# Substitutions in an antibody Fv against the antitoxin PezA

The surface covered by this antibody Fv lies mainly near the N-terminus of PezA, an antitoxin from Eubacteriales. It consists of short helices and a connecting loop, and is rich in charged and polar side chains.

Target sequence: MNNRIRELRKSLHLSQTEFAREIGLKQNAISYMEKNGSTVTEQNIKAICARFHVNEDWLRSGSGNMFLEYNRRQEEFFAVFGALSPILQDYLIKTARDLLDAQLKLQSFPGEASQ

Starting Fv: VH: EVQLVESGGGLIQPGGSLRLSCAASGLILIKYYMSWVRQAPGKGLEWVSVIYTRGDTDYADSVKGRFTISRDNSKNTLYLQMNSLRAEDTAVYYCARQGSMLDSWGQGTLVTVSS VL: DIQMTQSPSSLSASVGDRVTITCQASQDIDDSLNWYQQKPGKAPKLLIYDADDLHTGVPSRFSGSGSGTDFTFTISSLQPEDIATYYCQQTFSDPLTFGQGTRLEIK

Computed backbone of the complex, before any changes:
């Protein structure tokens, strides 16, 4: 697991300081986790996987792909949404819901497939 | 193709203020850490500031409290507000994408602080 | 802050020579070190990242090695277009500090 945390961080092109910031830790915690044989807490595993959209099975055992699969539009949306203030996030959700309602009322509109 | 174009440099007296701009095309600024790096004439490179994807920031000690990094996501533009300028702030200022590497650099804008 | 000490400060060599530049970190930075080339009036250009990984489109005559505190940059056969200033940079932790630079000239 320790080497895969390092591999993940390198694939994201993040310094240890930057990687730590993304999950609410300090640089020395990432340095420790990347050290071969160090213990990584369940909380930190979950934080890494949630923040960077990592496949937990890959992180724990190397099984499957490193990242959970997202299409290009979903990645852009998540980046934009995460950068908005909470008030603007709420507004965006409302607007998206109104658009979905309008699409359903048109009946002939090609529906968005499951994400 | 990624393109970063800096502007807003010029001649200013000590104690003055300038705002630098970095217009980006071919990348979406909110997906990446963005930084300013400066180079005094005939001198080496100095990291100045970074803005992270969540909007938090960090600064070199030499500029902390005087400079403010920010971005306008709708214009895909990075800014550096420089206040209380000193002669030692004279440099070419580059914007760049930050990470475990600085692989996208603008061409720089010159700031000269002299009386 | 992590200090980066680069040597030599300047270097003169002939076309076809092997050129070696060193960089020393004030603490262990694992392999988190990059090498940049800067030509006069131009922005720096990334050559090597993570101590020994060649950036896309960079000629194979450029190489890097090392880990921990001691790092080496090598040009296996110097070409006329390699005249530049070369910088190392640590990317282990903010602030991302640079070496002082090495000016390379052709004899």

Every structure here was modeled, and every binding outcome is a prediction from those models, with nothing measured. Binder residues carry HC (heavy chain) or LC (light chain), numbered sequentially along each chain; unprefixed residues belong to PezA. Each trial altered the template, meaning the best design up to then.

## Trial 1

The LC D30L and LC D94E changes were predicted to hurt binding. They removed a charge from CDR-L1 and lengthened an acidic side chain in CDR-L3. Neither the starting design nor the variant had a reliable pose, so contacts could not explain the difference.

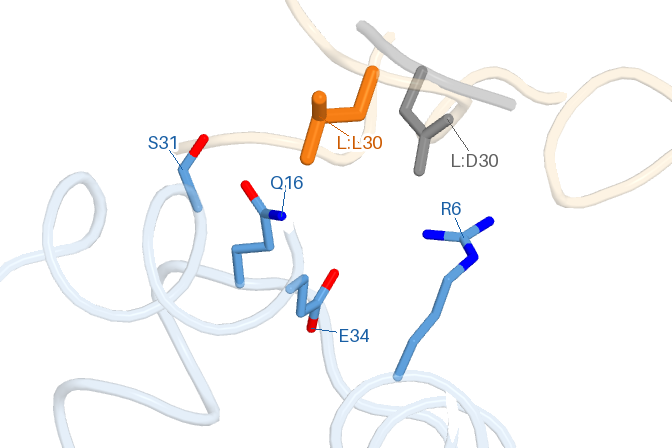
LC D30L with Arg6, Gln16, Ser31 and Glu34, showing the old side chain in gray, the new in orange and target residues in blue. Here and below, any dashes link polar atoms that lie close in one sampled model; the text follows the consensus of the predictions, so the two can differ.

## Trial 2

HC G99S and LC D31W rendered the modeled binder less sticky toward PezA. Serine restricts a backbone more than glycine does, and tryptophan replaces a small acid with a large ring, but without a dependable pose neither could be blamed.

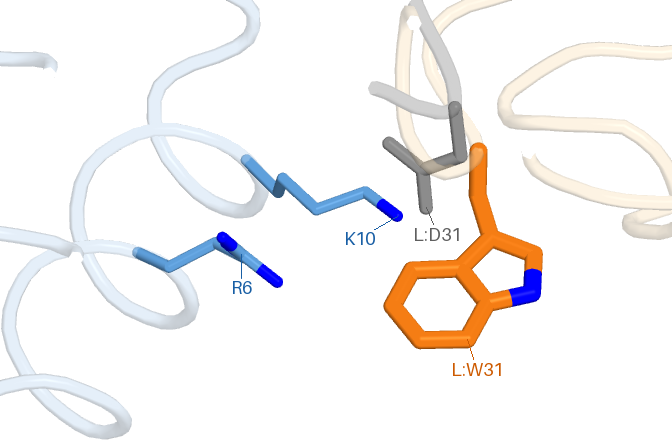
LC D31W with Arg6 and Lys10.

## Trial 3

Predicted affinity after HC S100T and LC D94L stood below the template's. Both added nonpolar bulk, in CDR-H3 and CDR-L3 respectively. Placement on the target remained uncertain, and the starting design stayed as the template.

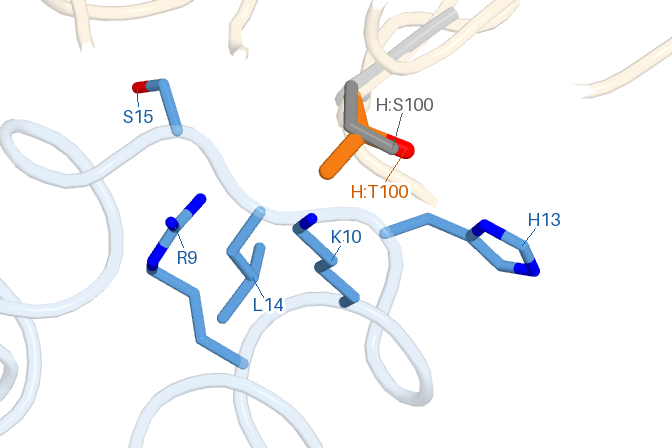
HC S100T with Arg9, Lys10, His13, Leu14 and Ser15.

## Trial 4

LC D30E and LC F92I left the Fv a far stronger predicted binder, and both were carried forward. A well-defined pose appeared. In CDR-L1, LC Glu30 formed a salt bridge with Arg6 and hydrogen bonds to Gln16 and Ser31, despite the like charge of nearby Glu34. In CDR-L3, LC Ile92 rested against Gln16 and Gln27, its backbone hydrogen-bonding to Thr17. Glutamate's longer reach and isoleucine's compact shape may both have helped.

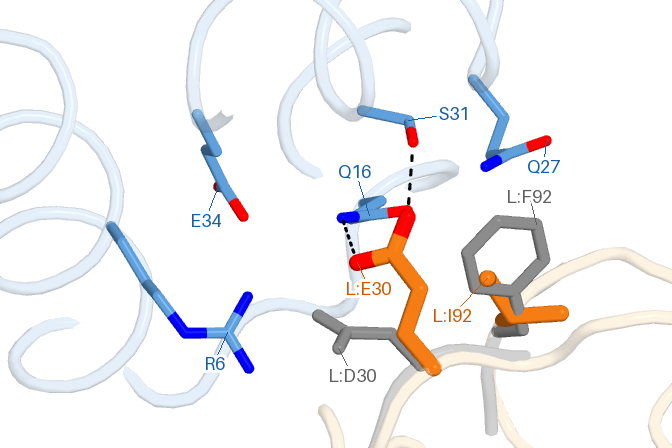
LC F92I and LC D30E with Arg6, Gln16, Gln27, Ser31 and Glu34, the old binder overlaid on the new pose.

## Trial 5

With HC I30F and LC D31Y in place, PezA was predicted to be engaged far worse than by the template. HC Ile30, in CDR-H1, had lain against Leu100 and Leu104, while LC Asp31 had formed salt bridges with Arg6 and Lys10. The variant had no reliable pose, plausibly because tyrosine could not replace that charge pairing, though phenylalanine's bulk may have contributed.

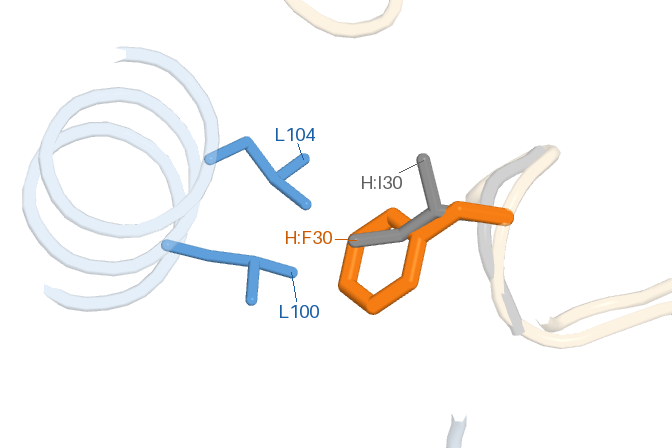
HC I30F with Leu100 and Leu104, the variant overlaid on the template's pose.

## Trial 6

The HC D56G and HC S100N changes hurt predicted binding severely, and the pose became uncertain. Glycine gave up the CDR-H2 salt bridge from HC Asp56 to Arg21. HC Ser100 had nestled against Leu14 with a backbone-to-backbone hydrogen bond to His13, a close approach that the larger asparagine may have hindered.

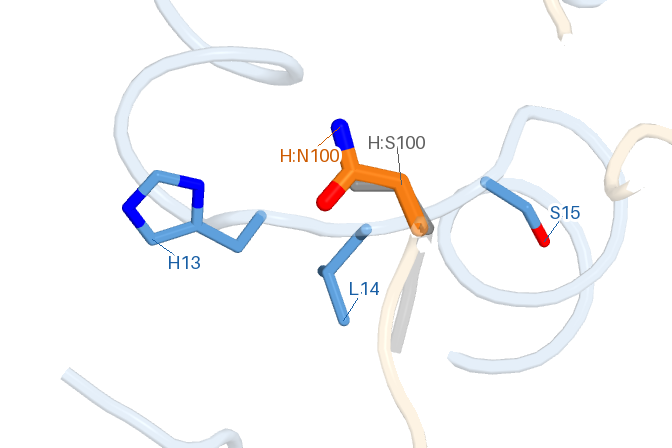
HC S100N with His13, Leu14 and Ser15, the variant overlaid on the template's pose.

## Trial 7

HC Y33D and HC S100G made the Fv far less sticky in the model, with no dependable pose. HC Tyr33, in CDR-H1, had packed against Leu14 and Glu18 and hydrogen-bonded to Glu22. Aspartate would remove the ring and bring a negative charge toward those glutamates, while glycine may have loosened CDR-H3 beside Leu14.

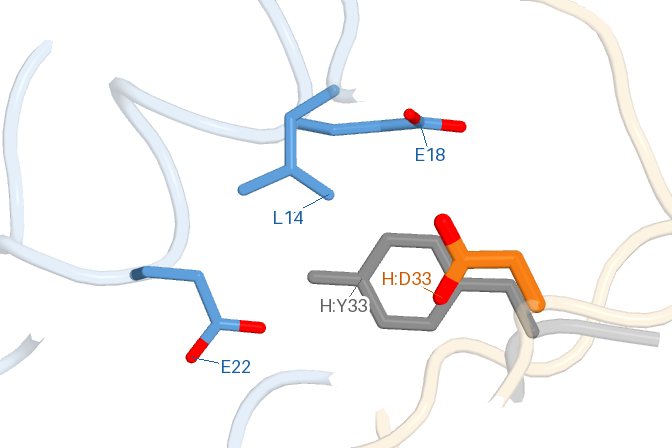
HC Y33D with Leu14, Glu18 and Glu22, the variant overlaid on the template's pose.

## Trial 8

Computed affinity after LC E30D and LC I92Y fell far below the template's. The pair nearly reversed trial 4, and the defined pose vanished. Aspartate may have been too short to reach Arg6, Gln16 and Ser31, or tyrosine too bulky beside Gln16 and Gln27.

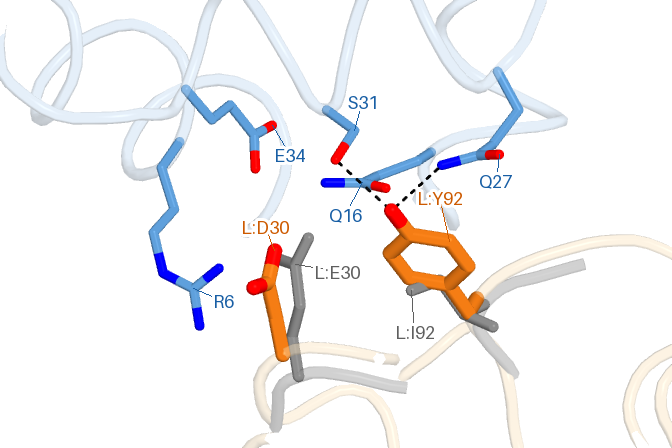
LC I92Y and LC E30D with Arg6, Gln16, Gln27, Ser31 and Glu34.

## Trial 9

HC Y52D and LC D94L left a much weaker predicted binder that could not be placed reliably. HC Tyr52, in CDR-H2, had lain against Arg21, whereas LC Asp94 had only grazed Thr17. Aspartate can pair with arginine but lacks tyrosine's broad face, a possible cost that could not be separated from the leucine's effect.

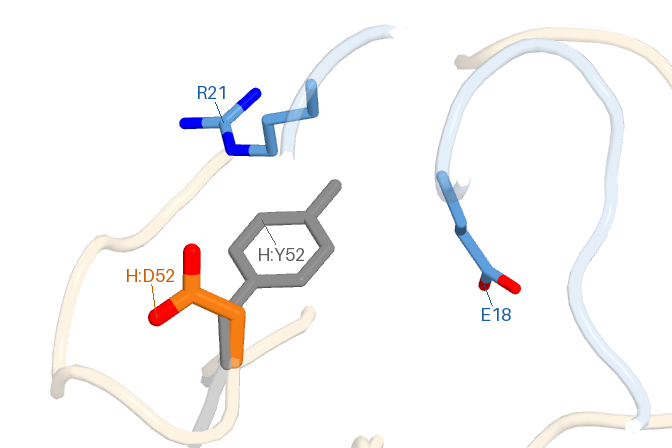
HC Y52D with Glu18 and Arg21, the variant overlaid on the template's pose.

## Trial 10

With LC D53K in place, the modeled Fv engaged PezA better, and this became the template. LC Asp53, in CDR-L2, had made no lasting contact, and the lysine sat near the like-charged Lys10, so local contacts did not explain the gain. The pose shifted, however: HC Arg54 gained a hydrogen bond to the Glu22 backbone, and HC Ile30 left Leu100 and Leu104. The benefit may have come from this repositioning.

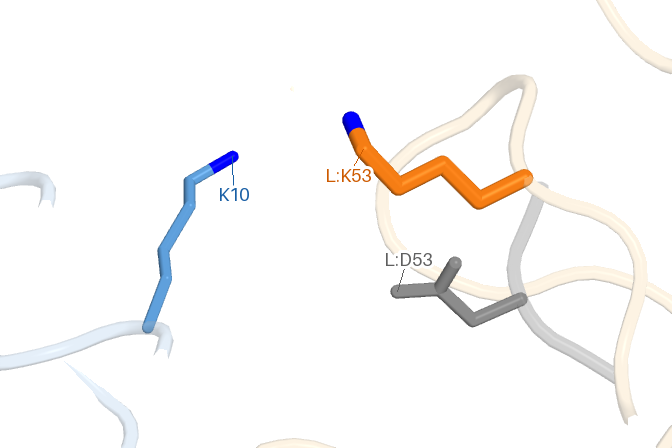
LC D53K with Lys10.

## Trial 11

The HC D56T and LC D94Y changes were predicted to hurt binding badly, and no reliable pose remained. Threonine could not preserve the salt bridge to Arg21, and tyrosine put a large ring where LC Asp94 had just brushed Thr17. Either might have unsettled the interface.

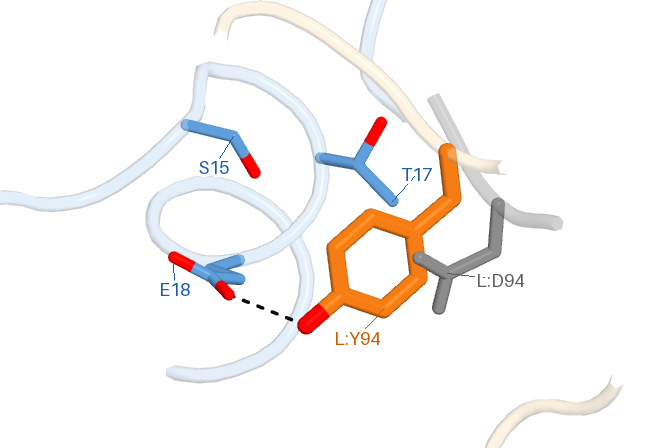
LC D94Y with Ser15, Thr17 and Glu18.

## Trial 12

HC D56W and LC T91H rendered the modeled binder stickier, and both were kept. HC Trp56 traded the salt bridge for packing against Arg21 and Glu22, while HC Asp58 took over the pairing with Arg21 and HC Tyr52 gained contact with Glu18. In CDR-L3, LC His91 packed against Ser15, which threonine had hardly reached. An acid at HC 56 was therefore dispensable, perhaps because tryptophan, unlike glycine or threonine, could cover the long aliphatic stems of these charged residues.

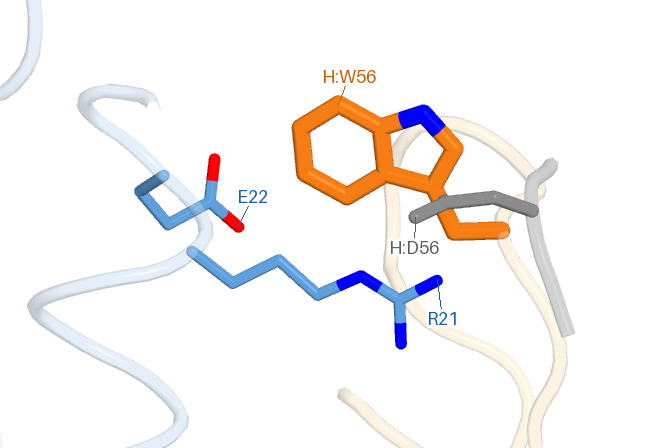
HC D56W with Arg21 and Glu22.

## Trial 13

Predicted affinity after LC H91T and LC I92G stood below the template's. Threonine again only skimmed Ser15. Glycine lost the packing on Gln16 and Gln27 and the backbone hydrogen bond to Thr17. LC Asp94 settled against Thr17, apparently too little to compensate for the smaller side chains.

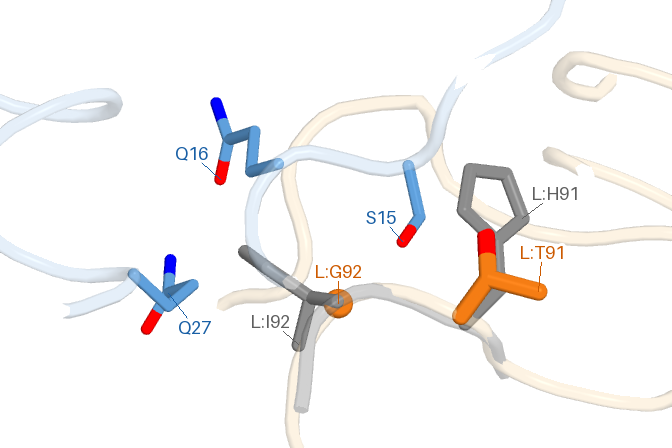
LC I92G and LC H91T with Ser15, Gln16 and Gln27.

## Trial 14

LC D94I alone left the Fv a far weaker predicted binder. Where aspartate had grazed Thr17, isoleucine packed against Thr17 and Glu18 and made a backbone hydrogen bond to Thr17. Other contacts appeared too, including LC Ser93 against Gln27. However, LC Glu30 lost its hydrogen bonds to Gln16 and Ser31, and LC His91 left Ser15. The new contacts seem to have displaced more valuable ones.

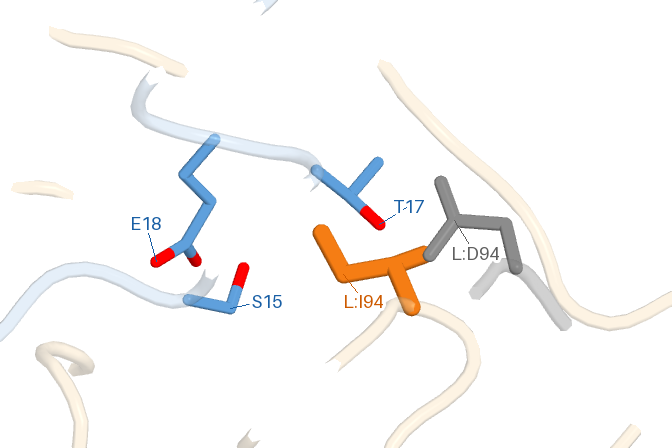
LC D94I with Ser15, Thr17 and Glu18.

## Trial 15

With HC Y33H and HC W56T in place, modeled engagement was far worse. Histidine kept contact with Glu18 but lost tyrosine's hold on Leu14 and Glu22. Threonine hydrogen-bonded to Arg21 in place of tryptophan's packing. HC Tyr52 also left Glu18, and the HC Asp58 salt bridge broke. A new hydrogen bond from HC Thr53 to Glu22 apparently could not replace the large rings.

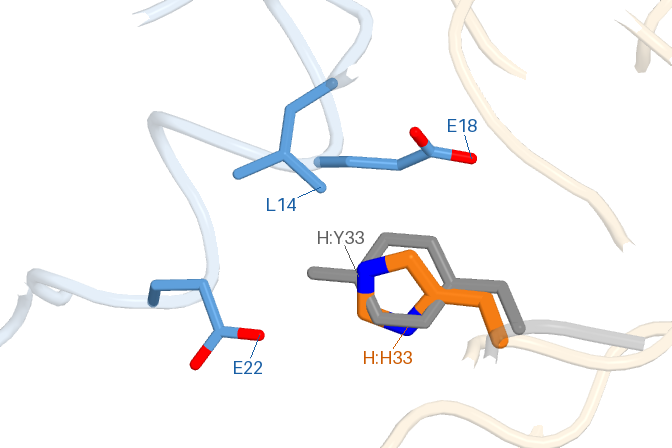
HC Y33H with Leu14, Glu18 and Glu22.

## Trial 16

The LC H91K change sharply hurt predicted binding. Lysine exchanged packing on Ser15 for a salt bridge with Glu18 and a hydrogen bond to the His13 backbone. Around it, LC Glu30 gained Arg9 but lost Ser31, and LC Ile92 gained a backbone bond to Gln16 but lost Thr17 and Gln27. As in trial 14, attractive new contacts probably cost the light chain its better fit.

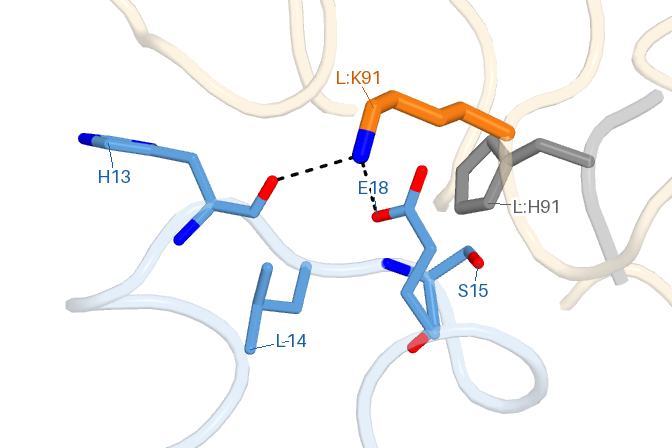
LC H91K with His13, Leu14, Ser15 and Glu18.

## Trial 17

HC R54M and LC D50F made the binder far less sticky in the model. HC Arg54, in CDR-H2, had held Glu22 by a salt bridge and a backbone hydrogen bond, despite nearby Arg51; methionine made no lasting contact. In CDR-L2, phenylalanine merely leaned on Lys10 where LC Asp50 had formed a salt bridge. HC Tyr52 also lost Glu18, and HC Trp56 lost Glu22. Removing complementary charges was the likely cause.

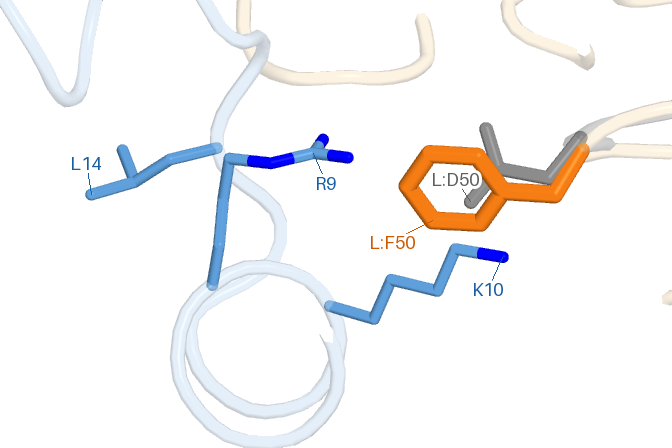
LC D50F with Arg9, Lys10 and Leu14, the old binder overlaid on the new pose.

## Trial 18

Computed affinity after LC D31N and LC I92F stood far below the template's, with no reliable pose. Asparagine kept aspartate's size but lacked the charge that had paired with Arg6 and Lys10. Phenylalanine restored a ring where isoleucine had fitted against Gln16 and Gln27. Either could have been responsible.

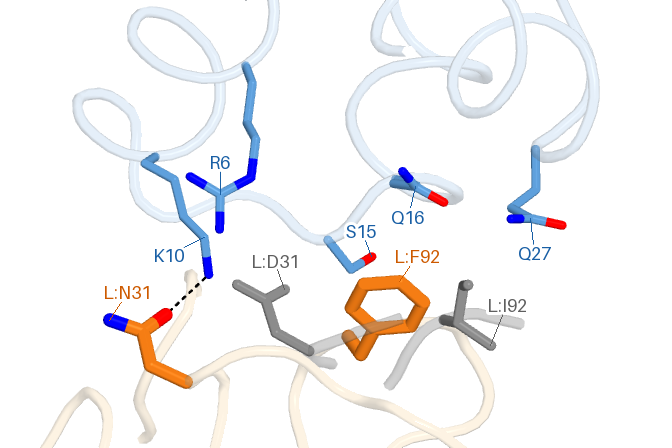
LC I92F and LC D31N with Arg6, Lys10, Ser15, Gln16 and Gln27.

## What PezA wants from a binder

The best design came from trial 12 and carried HC D56W with LC D30E, D53K, T91H and F92I. It had a confidently modeled interface and was predicted to bind far better than the start.

Final Fv: VH: EVQLVESGGGLIQPGGSLRLSCAASGLILIKYYMSWVRQAPGKGLEWVSVIYTRGWTDYADSVKGRFTISRDNSKNTLYLQMNSLRAEDTAVYYCARQGSMLDSWGQGTLVTVSS VL: DIQMTQSPSSLSASVGDRVTITCQASQDIEDSLNWYQQKPGKAPKLLIYDADKLHTGVPSRFSGSGSGTDFTFTISSLQPEDIATYYCQQHISDPLTFGQGTRLEIK

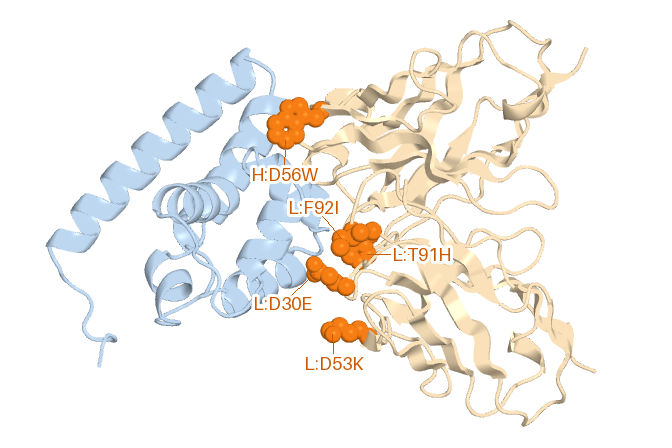
The final complex, with PezA in pale blue, the binder in pale orange and side chains that differ from the start as orange spheres.

The predictions favored complementary charges: acids at LC 31 and LC 50 facing Lys10, with LC Asp31 also reaching Arg6, and HC Asp58 and HC Arg54 pairing with Arg21 and Glu22 respectively. They favored large aromatics at HC 33, 52 and 56, covering Leu14, Glu18, Arg21 and Glu22. In CDR-H3, HC Gln98 hydrogen-bonded to Glu18, while the small HC Ser100 and its neighbor HC Met101 sat against His13.

In the light chain, the preferred fit used glutamate at LC 30 for Gln16 and Ser31, histidine at LC 91 for Ser15, and isoleucine at LC 92 for Gln16 and Gln27. Lysine at LC 53 helped, perhaps indirectly.

The models argued against neutralizing the paired charges, shrinking the heavy-chain rings, or placing glycine or an aromatic at LC 92, although these lessons rested on paired substitutions. The clearest warnings were isoleucine at LC 94 and lysine at LC 91, each of which added local contacts yet sharply lowered predicted affinity as neighboring contacts were lost.